The binder covers a surface of strands and loops on ML06737a, an unclassified LIM protein from Bolinopsidae. One part offers an open strand edge and hydrophobic side chains, while the other is a loop mixing charged and nonpolar residues.

Target sequence: MSEGPKICGACNENIPNHWVIGLDKFWHQDCFCCGVCGRVVDAKETFYEKDGKPVCHRCQTKNFVEKCGVCQEPIIGNRMIYKDIHYHYTCLNCKKCGQPFKEEQHDQIKILENGDFVHDNC

Starting design, an 87-residue minibinder: MSKLNLKIDLSKVKSPEELYEEVRKALEKNPELRELAEGFKEAVNRGEAKPFVDEELGIIWVEFELDGVLIRIFFNPNGNPAIEQDQ

Co-folded model of the target and the binder:
């Protein structure tokens, strides 16, 4: 009998082909991303686990963790980058409405000429 | 959702035959990998599974073909194996 669908450990969607198994889960190749630097992790290279996500060898062995320019806490996964400073989305507030950004708003954020972050429709 | 179980202790593996046996056992523990396990077993029986070593990275892997697609099984020094279905 055929196998059931392969479900990606990152996006929870079906993986028809070109899958990776790592950390005892299936992943799309492009979803198998380092939880520290965000780059795709090559299955051939040594990788590590943190919070259910892979961590690449470079990030693990150098104790490298990018820290938020606002809260100084480590950033895991997606982030805003402006002038080489990394930020949690929730540590940035829309300059017009004052509300913090959410990660799912990543394509709804713009940067004004003076460096302020705002929602697209603010 | 059930988690796979692919942990393998390679510290006692001294030959390609011992490597293939550990790989076969790990794949067979996982019902979700039934097709992979059968394909690997057949590749080994035909002498078509190929072992590789990258001494600089400390990585061992095995390659075999399943339904015309290349499968690679990687064994990393930290004990986190990975399996890749190539394009």
């Amino acid at each position: 009998m055929s196998e059931g669908p392969k479900i990606c450990g990152a996006c929870n969607e079906n993986i028809p082909n070109h899958w990776v198994i790592g950390l005892d889960k299936f992943w799309h190749q492009d979803c198998f991303c380092c939880g520290v630097c965000g780059r795709v992790v090559d299955a051939k290279e040594t990788f590590y686990e943190k919070d259910g996500k892979p961590v690449c060898h470079r990030c693990q062995t150098k104790n490298f963790v990018e820290k938020c320019g606002v809260c100084q806490e480590p950033i895991i996964g997606n982030r805003m980058i402006y002038k080489d400073i990394h930020y949690h989305y929730t540590c940035l507030n829309c300059k017009k409405c004052g509300q913090p950004f959410k990660e799912e708003q990543h394509d709804q954020i713009k940067i004004l000429e003076n460096g302020d972050f705002v929602h697209d429709n603010c | 959702m059930s988690k796979l179980n692919l942990k393998i202790d390679l510290s006692k593996v001294k030959s390609p035959e011992e490597l293939y046996e550990e790989v076969r056992k790990a794949l067979e523990k996982n019902p979700e990998l039934r097709e992979l396990a059968e394909g690997f077993k057949e590749a080994v029986n035909r002498g078509e599974a190929k072992p590789f070593v990258d001494e600089e990275l400390g990585i061992i892997w095995v390659e075999f073909e399943l339904d015309g697609v290349l499968i690679r099984i990687f064994f990393n020094p930290n004990g986190n194996p990975a399996i890749e279905q190539d394009q």

The binder's fourth strand pairs with the target strand carrying Trp19 and Ile21, and the preceding binder loop lies along target residues Ala43 to Tyr48. All structures and binding effects here are computed estimates that still need experimental confirmation.

## Trial 1: L36N

The L36N variant is predicted to perform far worse than the starting design. Leu36, in the binder's second helix, only grazes target Glu3 and Trp19, and the variant has no reliable placement. Such light contacts hardly explain the loss; perhaps a polar amide disturbs the binder's own packing.

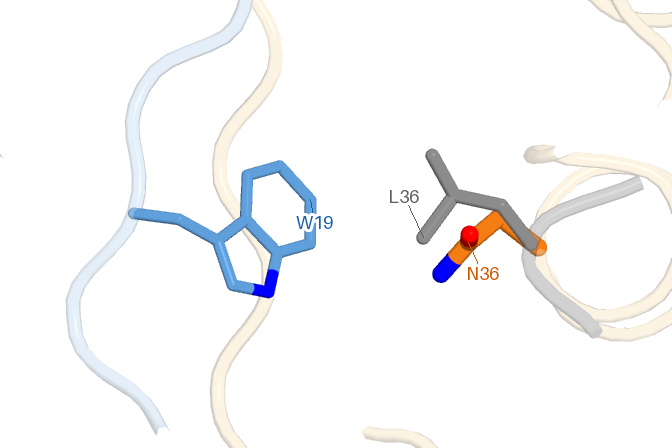
L36N is overlaid on the earlier pose near target Trp19, with the old side chain gray, the new one orange and target residues blue. Here and below, any dashes link polar atoms that lie close in one sampled model; the text counts only contacts that most of the models share.

## Trial 2: Q85L

Q85L makes the modelled binder much less sticky. On the fourth strand, Gln85 hydrogen-bonds to target Trp19 and the His18 backbone, while its own backbone bonds to Trp19 and Gln29. Leucine's side chain cannot hydrogen-bond, which may explain why the pose becomes uncertain.

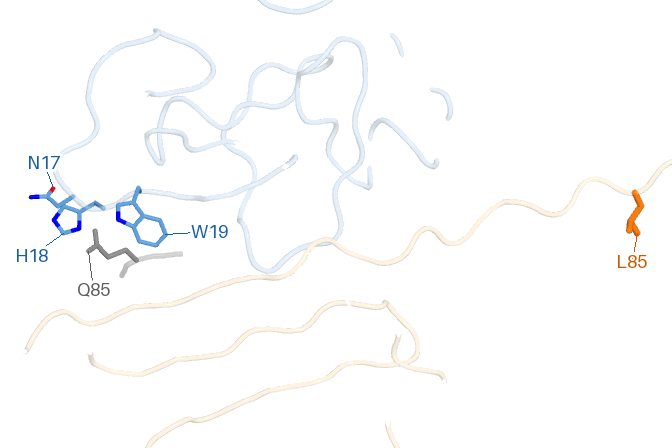
Q85L is overlaid on the earlier pose beside target Asn17, His18 and Trp19.

## Trial 3: N76D

N76D is expected to make the binder less potent. Its loop residue Asn76 touches target Thr46 and hydrogen-bonds to that residue's backbone. Aspartate yields no dependable pose, possibly because it loses the amide donor and brings negative charge near target Glu45.

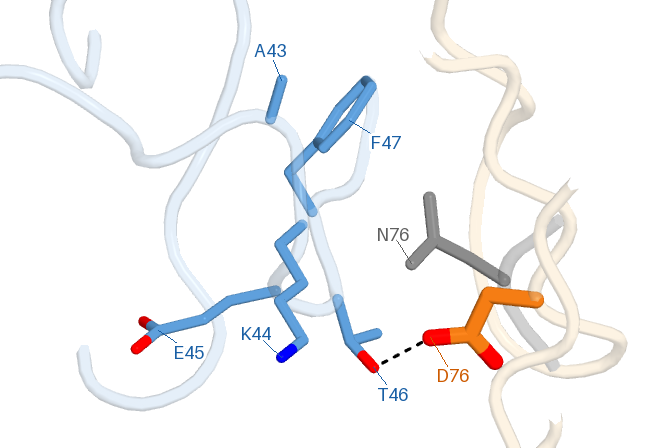
N76D is shown with target residues Ala43 to Phe47.

## Trial 4: I71W

I71W seems to diminish predicted affinity sharply. Ile71, on the binder's third strand, rests against target Trp19. The variant cannot be placed with confidence, but a bulky indole may simply not fit where isoleucine does.

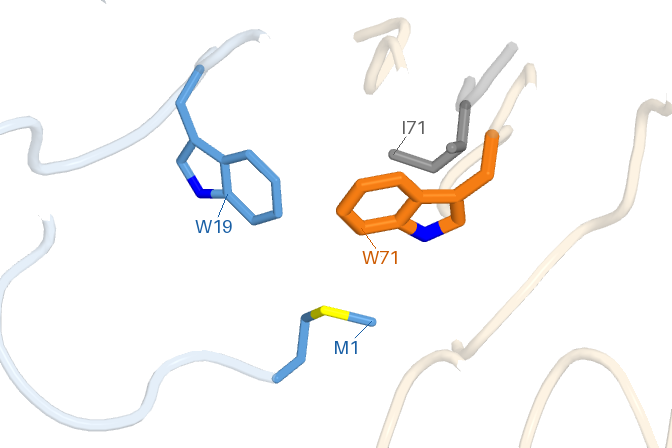
I71W is shown with target Met1 and Trp19.

## Trial 5: L4P

The L4P variant is computed to perform far worse than the start, still the best design so far. Binder loop residue Leu4 nestles against target Ile21, Asp24 and Phe26, sharing a backbone hydrogen bond with Asp24. Proline restricts the backbone and lacks an amide hydrogen, plausible reasons why no clear pose emerges.

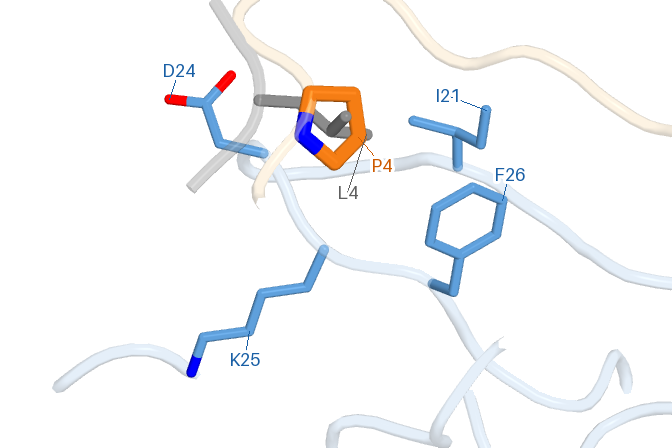
L4P is shown with target Ile21, Asp24, Lys25 and Phe26.

## Trial 6: N76K

N76K makes the modelled binder stickier and is carried forward. Where Asn76 bonds to the target backbone at Thr46, lysine bonds to it at Ala43 and Glu45 and lies along Lys44 and Glu45. A long, positive donor probably suits these carbonyls and the nearby acid, consistent with aspartate's poorer showing. Elsewhere, binder Asn80 gains contact with target Leu23, while binder Leu6 loses its bond to Asp24.

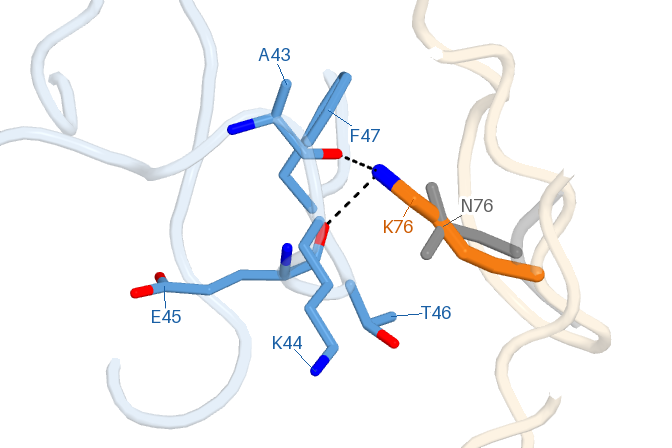
N76K is shown with target residues Ala43 to Phe47.

## Trial 7: L4A

L4A is expected to leave the binder far less potent than the N76K design. In that design, Leu4 touches only target Asp24; with alanine, the placement is unresolved. Alanine can still form backbone hydrogen bonds, so leucine's nonpolar bulk appears to matter in itself.

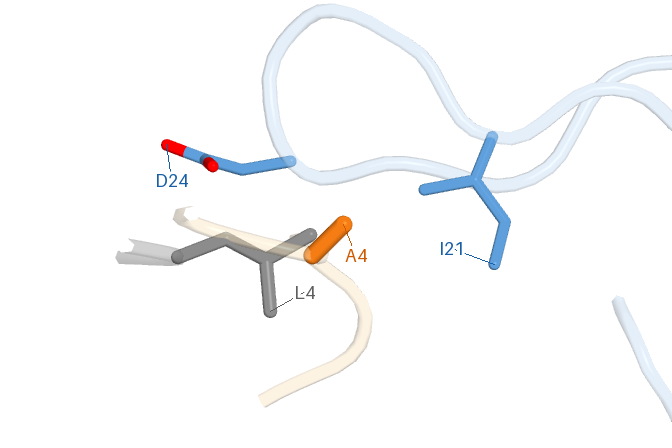
L4A is overlaid on the earlier pose beside target Ile21 and Asp24.

## Trial 8: F74G

F74G seems to reduce computed affinity greatly. Phe74, on the binder's third strand, covers target Ala43 and Lys44, and the variant finds no convincing pose. Glycine removes the ring's packing surface and may also loosen the strand.

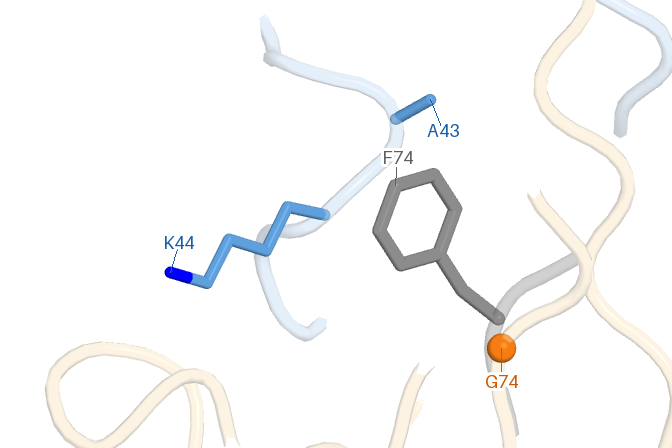
F74G is overlaid on the earlier pose beside target Ala43 and Lys44.

## Trial 9: I59M

The I59M variant is predicted to fare far worse than the best design so far. Either side chain reaches target Lys44 from the binder's second strand, but the salt bridge from binder Asp54 to Lys44 disappears. Branched isoleucine may position that lysine better than flexible methionine does.

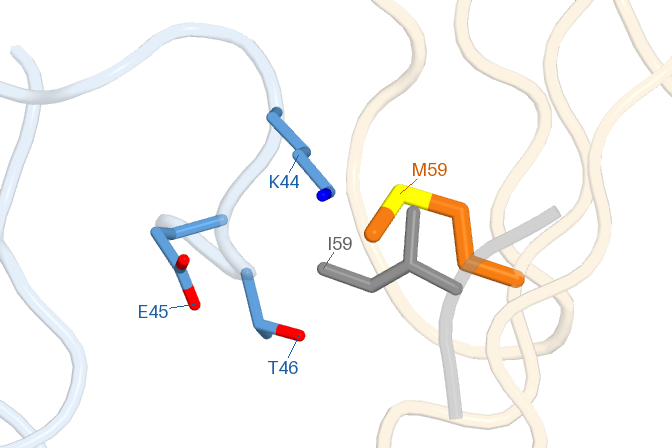
I59M is shown with target Lys44, Glu45 and Thr46.

## Trial 10: K76Y

K76Y leaves the modelled binder much less sticky. Tyrosine keeps the bond to the target's Ala43 backbone and spreads onto Thr46 and Phe47, but gives up the bond to Glu45. Target Lys44 also loses its contacts with binder Asp54 and Trp61, suggesting that the ring unsettles its neighbors.

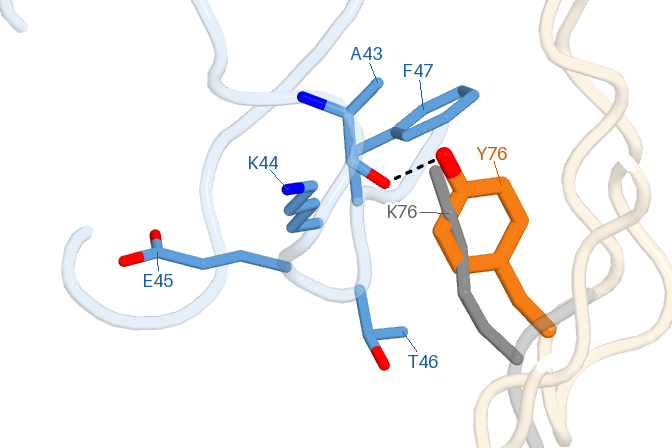
K76Y is shown with target residues Ala43 to Phe47.

## Trial 11: N80M

N80M is expected to make the binder more potent, and it joins N76K in the best design so far. Binder loop residue Asn80 touches target Leu23 and Phe47 and hydrogen-bonds to the Phe47 backbone. Methionine gives up that bonding, keeps both neighbors and reaches Tyr48. Its nonpolar chain probably suits this hydrophobic patch better than an amide. Binder Leu33 and Asn78 also regain contact with target Phe26 and Thr46, respectively.

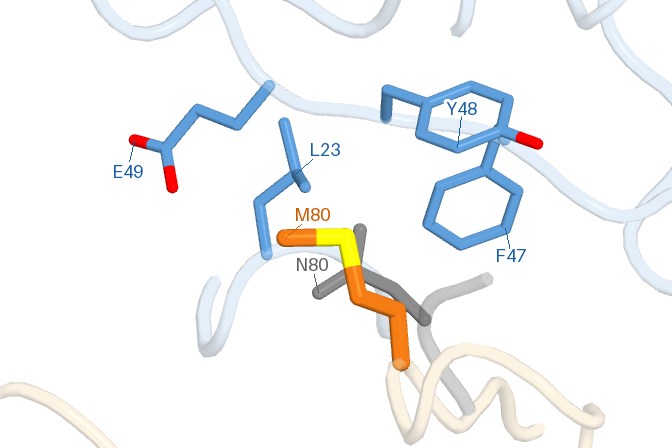
N80M is shown with target Leu23, Phe47, Tyr48 and Glu49.

## Trial 12: L36V

L36V seems to cut predicted affinity steeply. Binder Leu36 now sits against target Trp19, whereas valine leaves the pose in doubt. Valine is shorter and less suited to helices; together with L36N, this suggests that both shape and hydrophobicity matter here.

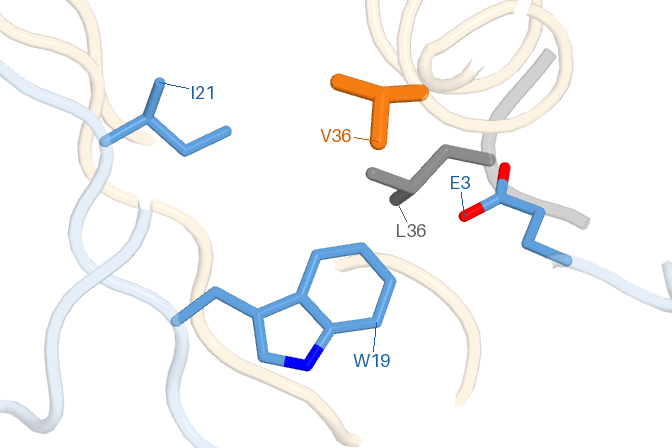
L36V is shown with target Glu3, Trp19 and Ile21.

## Trial 13: L4K

The L4K variant is computed to perform far worse than the best design so far. There, Leu4 contacts target Ile21, Asp24 and Phe26 and bonds to the Asp24 backbone. Lysine merely brushes Asp24, so an opposite charge apparently cannot replace leucine's fit.

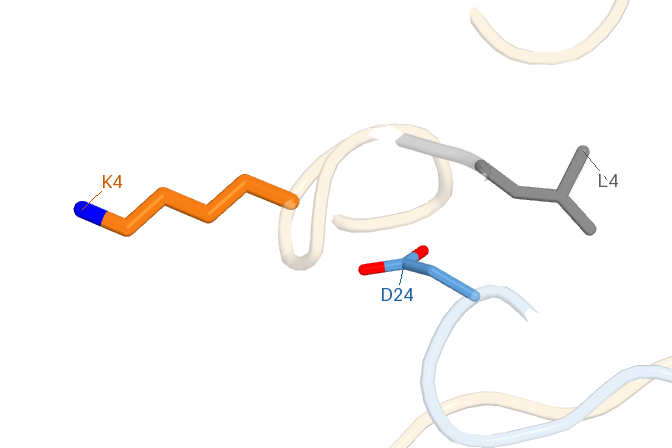
L4K is shown near target Asp24, with the old binder overlaid on the new pose.

## Trial 14: V69M

V69M renders the modelled binder far less sticky. Val69, on its third strand, has no consistent target contact. Methionine reaches target Asn17 and Trp19, but the binder shifts, suggesting that making room for it costs more than the new contacts return.

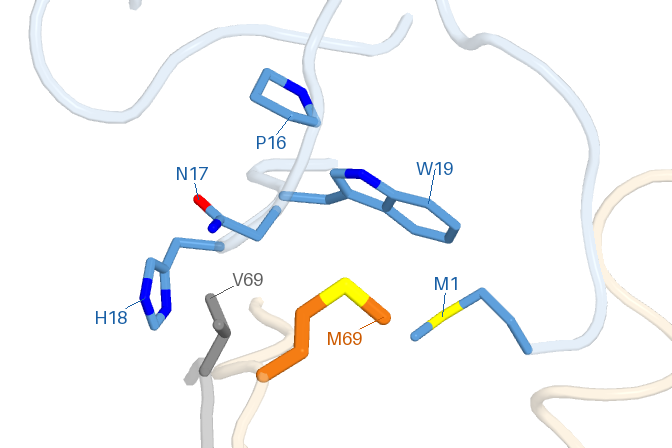
V69M is shown near target Met1 and Pro16 to Trp19, with the old binder overlaid on the new pose.

## Trial 15: Q85R

Q85R is expected to make the binder much less potent. Gln85 touches target Asn17 and hydrogen-bonds with His18 and Trp19; arginine keeps no lasting contact, and the pose moves. With leucine also faring badly, the site seems to need both glutamine's size and its amide.

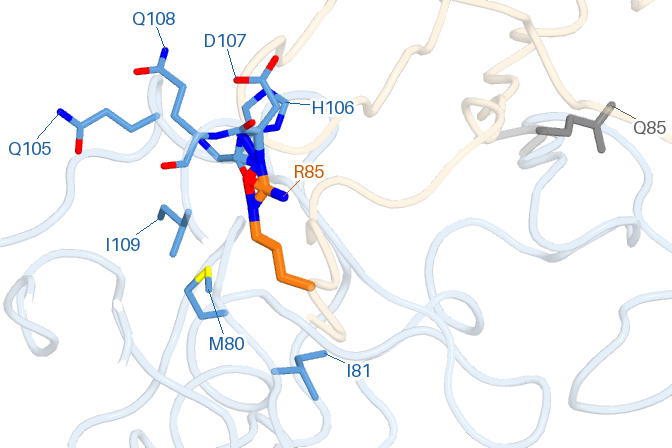
Q85R is shown with target Met80, Ile81 and Gln105 to Ile109, with the old binder overlaid on the new pose.

## Trial 16: K76W

K76W seems to lower computed affinity greatly. Tryptophan spans target Ala43 to Phe47 and keeps lysine's bond to the Glu45 backbone, but loses the one to Ala43. As with tyrosine, binder Asp54 loses its salt bridge to target Lys44, and broader packing apparently does not compensate.

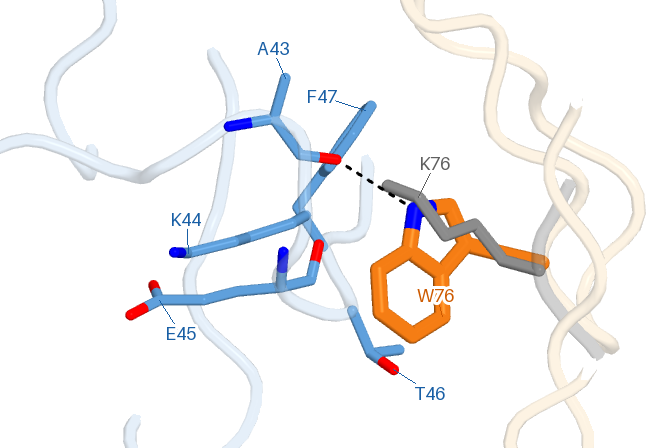
K76W is shown with target residues Ala43 to Phe47.

## What this target wants

The best design overall carries N76K and N80M and is predicted to bind far better than the start, with a confidently modelled interface.

Final sequence: MSKLNLKIDLSKVKSPEELYEEVRKALEKNPELRELAEGFKEAVNRGEAKPFVDEELGIIWVEFELDGVLIRIFFKPNGMPAIEQDQ

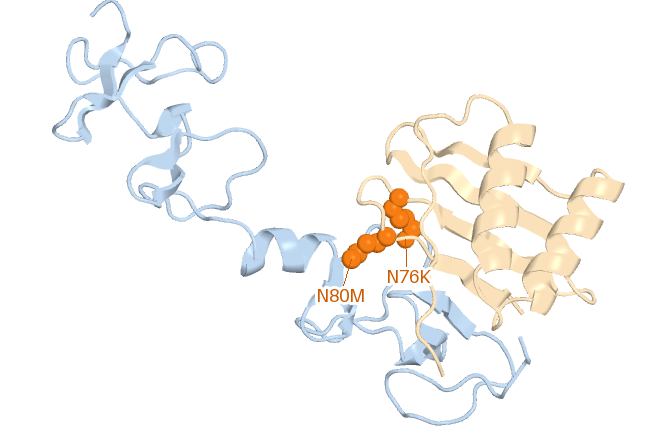
The final complex shows the target in pale blue and the binder in pale orange, with N76K and N80M as orange spheres.

Along the target's strands, the predictions favor keeping binder Leu36 and Ile71 against Trp19, and binder Leu4 against Ile21, Asp24 and Phe26. Binder Gln85 supplies an amide and pairs with the target backbone, a pairing shared by the untested Ile83.

Along the target's loop, they favor a flexible, positive donor at binder position 76 and nonpolar methionine at 80. Binder Ile59 and Phe74 flank target Lys44, whose salt bridge to binder Asp54 appears worth preserving.

The predictions argue against acidic or aromatic residues at binder position 76, extra bulk at 69 or 71, removing the ring at 74, and replacing Leu4, Leu36 or Gln85. Added contact seems to help only when the existing pose and salt bridge survive.